A minibinder against a CRAL-TRIO domain-containing protein from Allacma fusca

The starting design was an 86-residue helical minibinder that laid its first and third helices against a largely helical, hydrophobic face of the target, a CRAL-TRIO domain-containing protein from Allacma fusca. All structures and outcomes described here were computed, and remain predictions untested by experiment.

Target sequence: MINLTTWDAPSELKALFPYYLAGFDYDQRPVWVLEAGKLDFRRVVEPGEESLATAKRYLFQAIFNIIRSFLEADSGDKEVRKALIILDMEGFNLKQVNSAPTFAVFTELFAKYWDLLLAIIDNIVVLNANYVTKIAYDILRPVLGQLLERVDLYGSNKNTWVPRLIKLMPVEIIPPWYGGREDFKPLRVFG

Starting design: MNIDDDDDDEDDLKKFAEFLEALIKYLKWFLNNKKFGDEDKRKDMNDLEKIFDMLEDENPDYREIVKRLQKLLARVFKRLKKSAKQ

On the binder's first helix, D12 and K15 met target Y131, F16 touched I135, and F19 lay among L94, V132, I135, A136 and I139. Further along, binder L23, Y26, W29 and F30 covered the target between N98 and E108. On the third helix, Q70 reached target D138, I139 and P142, while F77 and K81 lay against A111 and W114. Binder K34 and K85 formed salt bridges with target E108 and D115. Each round made replacements in the template, meaning the best design so far, and was judged against it.

In round 1, Q70L gave a variant predicted to associate far less readily than the template. The glutamine had hydrogen-bonded to the backbone of target D138 and rested against I139 and P142. Leucine cannot make that bond with its side chain, which may have been the cost, although the variant had no reliable placement to inspect.

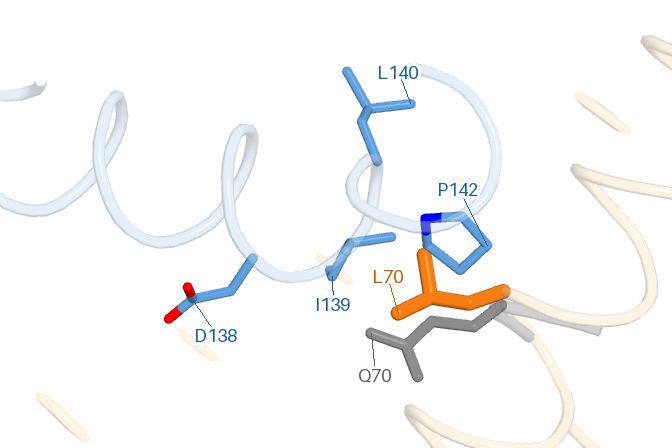
Q70L overlaid on the template's pose near target D138, I139 and P142, with the old side chain gray, the new one orange and target residues blue. These views use one predicted model apiece and draw its polar contacts as dashes; the description keeps to bonds found in a majority of the models.

In round 2, L69H was expected to lower affinity sharply. The leucine had only grazed target I139, and the histidine made no lasting contact. So small a change in contacts did not explain the loss; perhaps the more polar ring disturbed the binder's own packing.

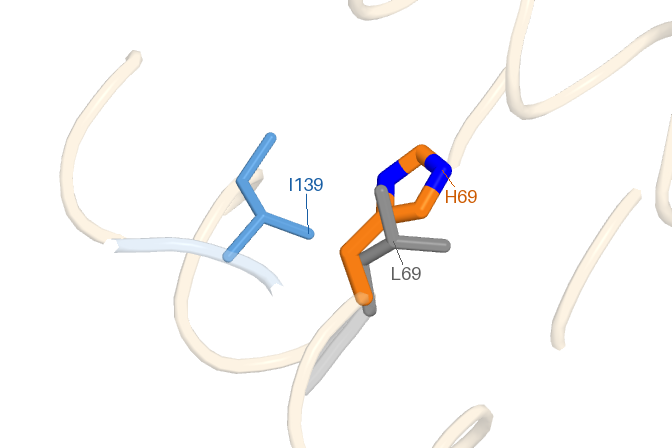
L69H beside target I139.

With F30V+K81R in round 3, predicted binding weakened. Binder F30 had covered target A104 and E108, which the shorter valine no longer held, whereas R81 kept the lysine's contacts with A111 and W114. The binder shifted: F16 gained target I139, and F19 and A22 gained F103, but K15 lost Y131, F19 lost I135 and W29 lost A100. Removing the ring seemed the likelier cause, though neither replacement was tested alone.

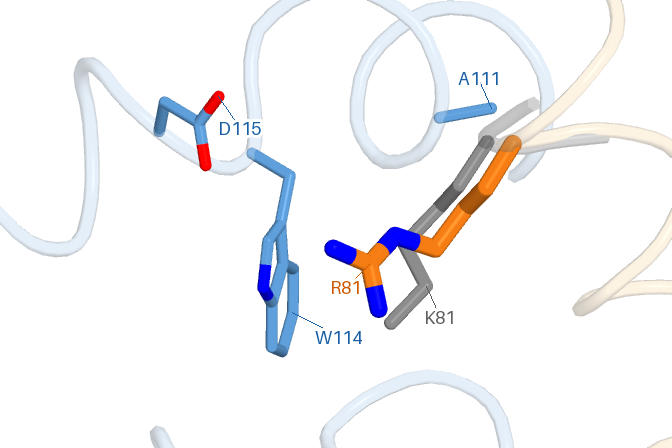
K81R beside target A111, W114 and D115.

In round 4, F19Y+F30N made modelled binding much weaker, and no dependable pose emerged. Tyrosine added a hydroxyl where binder F19 had been surrounded by nonpolar target side chains, and asparagine replaced the ring over A104 with a small amide. Either could have spoiled a hydrophobic contact.

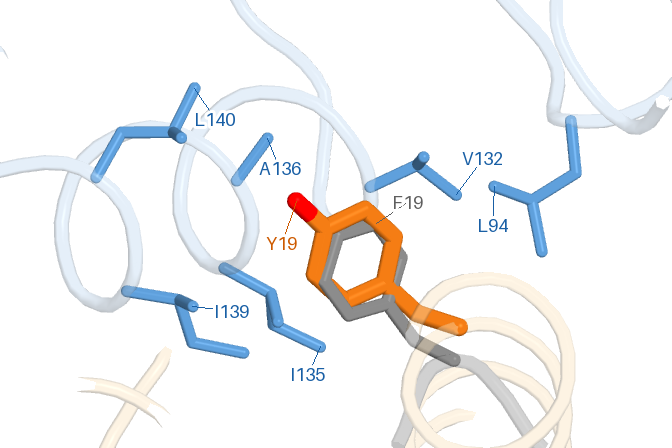
F19Y among target L94, V132, I135, A136 and I139.

In round 5, the binder with F16L+F77Y was predicted to fall far short of the template, and its position was uncertain. Binder F16 had leaned on target I135, and F77 on F110, A111, W114 and V143. That second patch may have had little to offer a hydroxyl, but the smaller side chain at 16 could also have contributed.

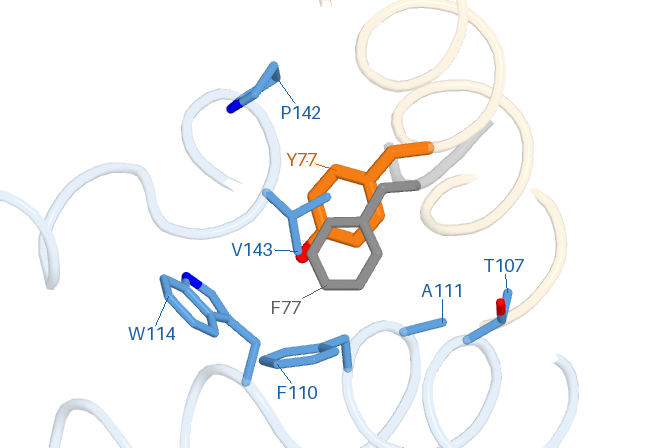
F77Y near target F110, A111, W114 and V143.

In round 6, A74R+F77V gave a complex predicted to form much less readily, with no trustworthy pose. Binder A74 had just brushed target P142 and V143. Valine could hardly have filled the space left by the F77 ring, though its effect could not be separated from that of the long, charged arginine.

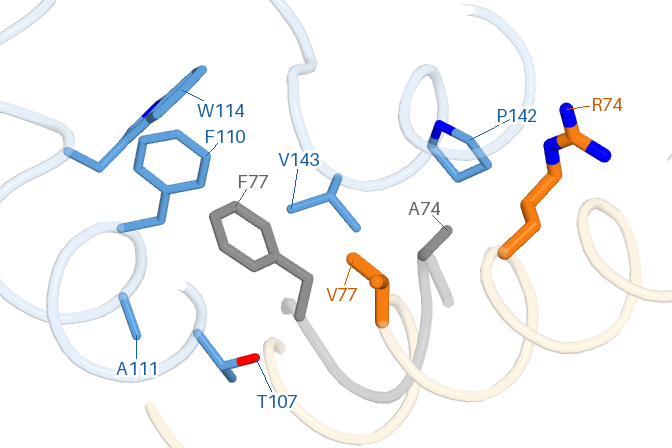
A74R+F77V near target F110, W114, P142 and V143.

In round 7, L69M+F77H was expected to reduce affinity greatly, and again the binder could not be placed reliably. Methionine kept the position beside target I139 nonpolar, while histidine brought a smaller, polar ring to the patch around W114. This fitted a preference for phenylalanine at 77, without isolating it.

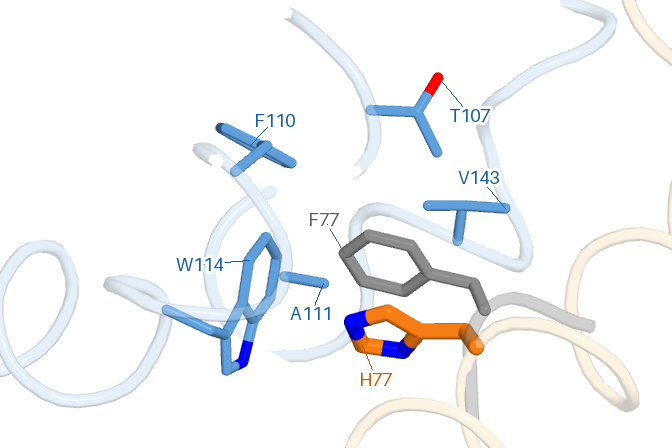
F77H overlaid on the template's pose near target F110, A111, W114 and V143.

With A74K in round 8, predicted binding improved, and the variant became the template. Like the alanine, the lysine only skimmed target P142 and V143. Elsewhere, binder F19 lost target L94 and Q70 lost its hydrogen bond to D138, so the contacts did not account for the gain. The result did show that position 74 could take a long, positive side chain, pointing suspicion in round 6 toward F77V.

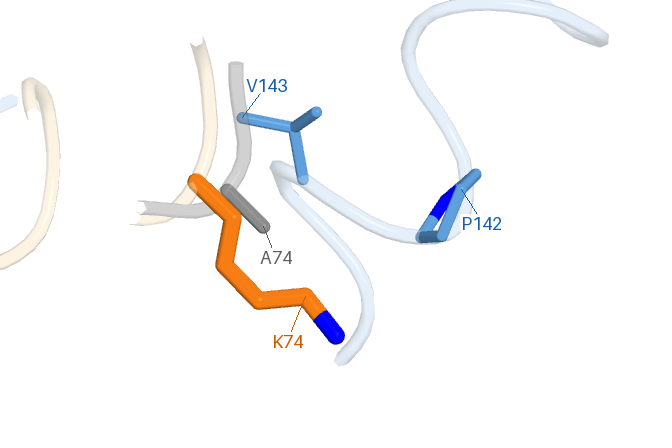
A74K beside target P142 and V143.

In round 9, D12E+K81P made computed binding far weaker and left the pose unresolved. Binder D12 had touched target Y131 and made a backbone hydrogen bond to it, and K81 had lain along A111 and W114. Glutamate merely lengthened the acid, whereas proline removed a long side chain and tends to disrupt helices, making it the more plausible cause.

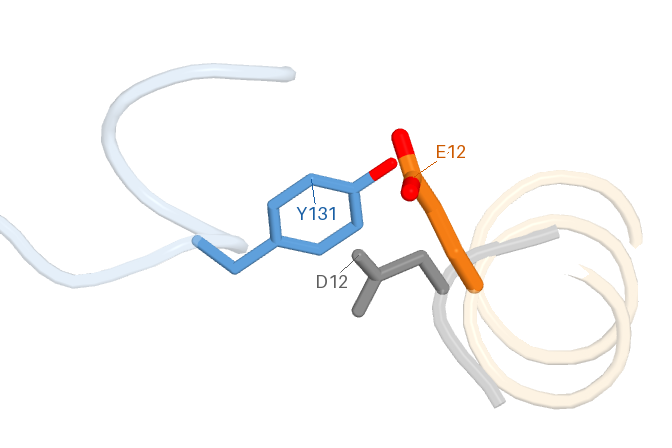
D12E overlaid on the template's pose beside target Y131.

In round 10, the binder with L73Y was predicted to underperform the template badly. The leucine had rested on target V143, and the tyrosine variant found no convincing pose. A larger ring with a polar tip probably fitted poorly at this nonpolar contact.

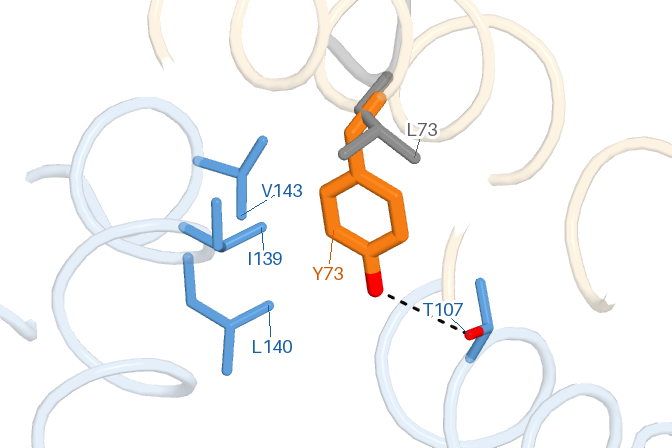
L73Y near target T107, I139, L140 and V143.

In round 11, Q70M+F77Y gave a variant predicted to associate far less readily, with no settled placement. In this template, binder Q70 hydrogen-bonded to the backbone of target I139 and touched P142, and the F77 patch included L144. The pair removed the amide from a polar contact and added a hydroxyl to a hydrophobic one, echoing rounds 1 and 5; either might have been responsible.

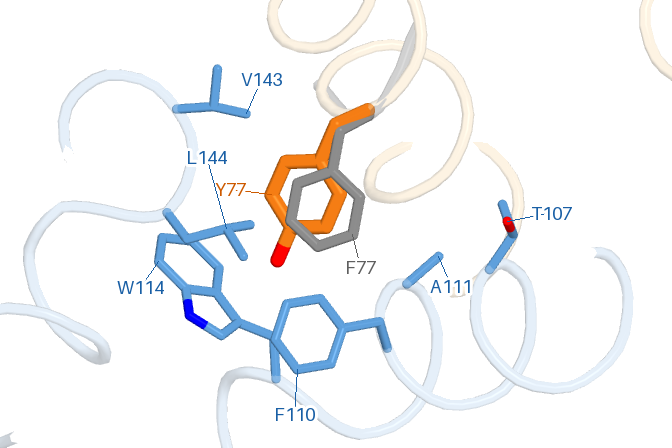
F77Y near target F110, A111, W114, V143 and L144.

In round 12, K15I+K81F was expected to cut affinity severely, and no reliable pose was found. The binder's lysines had lain against target Y131 and against A111 and W114. Both replacements exchanged a flexible chain with a water-friendly tip for a stiffer hydrophobic group, which may have suited the rim of the interface poorly.

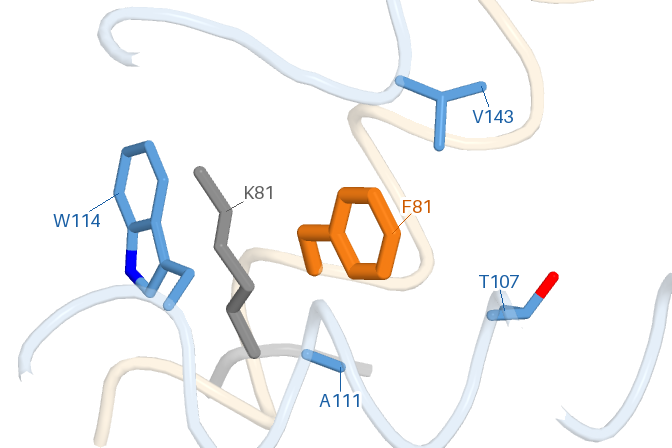
K81F near target T107, A111, W114 and V143.

With D4N+D12R in round 13, modelled binding strengthened, and both replacements entered the template. Neither residue at binder position 4 held the target. R12 still lay against target Y131, though without the backbone hydrogen bond, while binder F19 regained L94 and Q70 regained its bond to D138. Arginine can lie flat along an aromatic ring, and the pair also removed negative charge from a very acidic stretch of the binder, but the credit could not be divided.

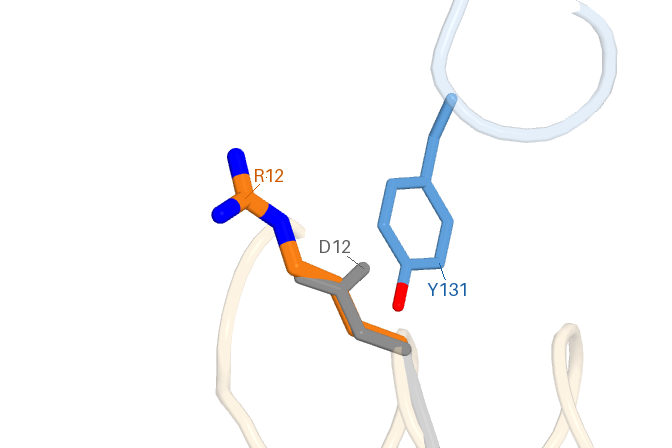
D12R beside target Y131.

In round 14, K15Q+Y26I made predicted binding stronger, and the pair was carried forward. Q15 kept the lysine's contact with target Y131 and added L94. In this template, binder Y26 had touched target A100, F103 and A104 and hydrogen-bonded to T107; isoleucine gave up A104 and T107 and settled against N98, S99, A100 and F103. Binder F19 gained target V132, L23 gained I139 and L27 gained F103, while F30 lost E108. The smaller residue may have let the first helix seat more closely, although Q15 could equally have helped.

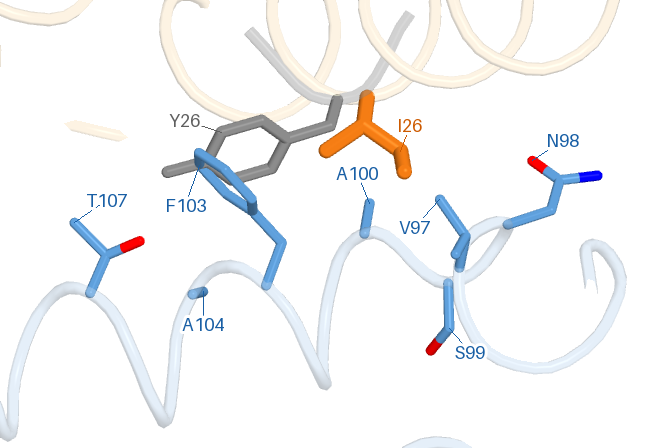
Y26I near target N98, S99, A100, F103, A104 and T107.

In round 15, the binder with K74G+L80K was predicted to trail the template by a wide margin, with no credible pose. Binder K74 had lightly touched target P142 and V143, and L80 had done the same with T107 and A111. Such slight contacts explained little, but glycine can loosen a helix, and lysine put a charge in place of a nonpolar side chain.

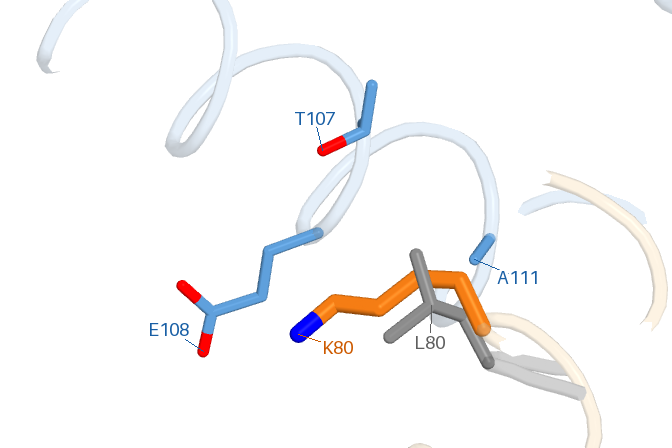
L80K near target T107, E108 and A111.

In round 16, K82E gave a variant predicted to associate about as readily as the template, and it was not kept. Neither side chain made a persistent contact with the target, which probably explains why reversing the charge mattered so little.

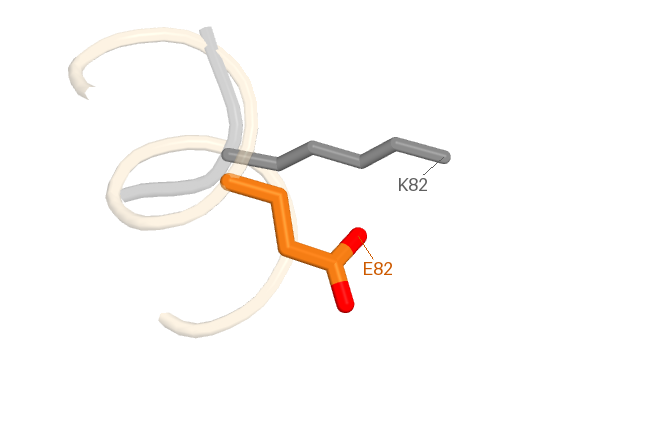
K82E, with no target residue close enough to be drawn.

The best design was that of round 14, carrying D4N+D12R+K15Q+Y26I+A74K. It was predicted to bind far better than the starting design, and its interface was modelled with confidence. In that model, binder R12 also made the backbone hydrogen bond to target Y131.

Final design: MNINDDDDDEDRLKQFAEFLEALIKILKWFLNNKKFGDEDKRKDMNDLEKIFDMLEDENPDYREIVKRLQKLLKRVFKRLKKSAKQ

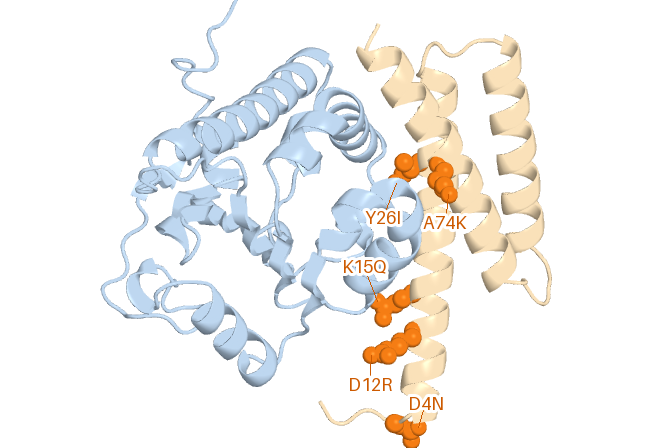
The whole final complex, with the target pale blue, the binder pale orange and the side chains that differ from the start as orange spheres.

For this target, the predictions favored a hydrophobic center built on binder F19, against target L94, V97, V132, I135, A136 and I139, and binder F77, against F110, A111, W114, V143 and L144. Binder F16, L23, L27, W29, F30 and L73 extended that surface, and isoleucine at 26 fitted beside target N98 to F103. Around it, they favored long polar side chains: binder R12 and Q15 at target Y131, Q70 at the backbone of D138 and I139, lysine at 74 and 81, and the salt bridges from K34 and K85 to E108 and D115, which were never varied.

The clearest things to avoid, each tested alone, were leucine at binder position 70, histidine at 69 and tyrosine at 73. On evidence from paired replacements only, the predictions also disfavored replacing the phenylalanines at 16, 19, 30 and 77, putting stiff hydrophobic groups at 15 and 81 or a charge at 80, and introducing proline or glycine into the third helix.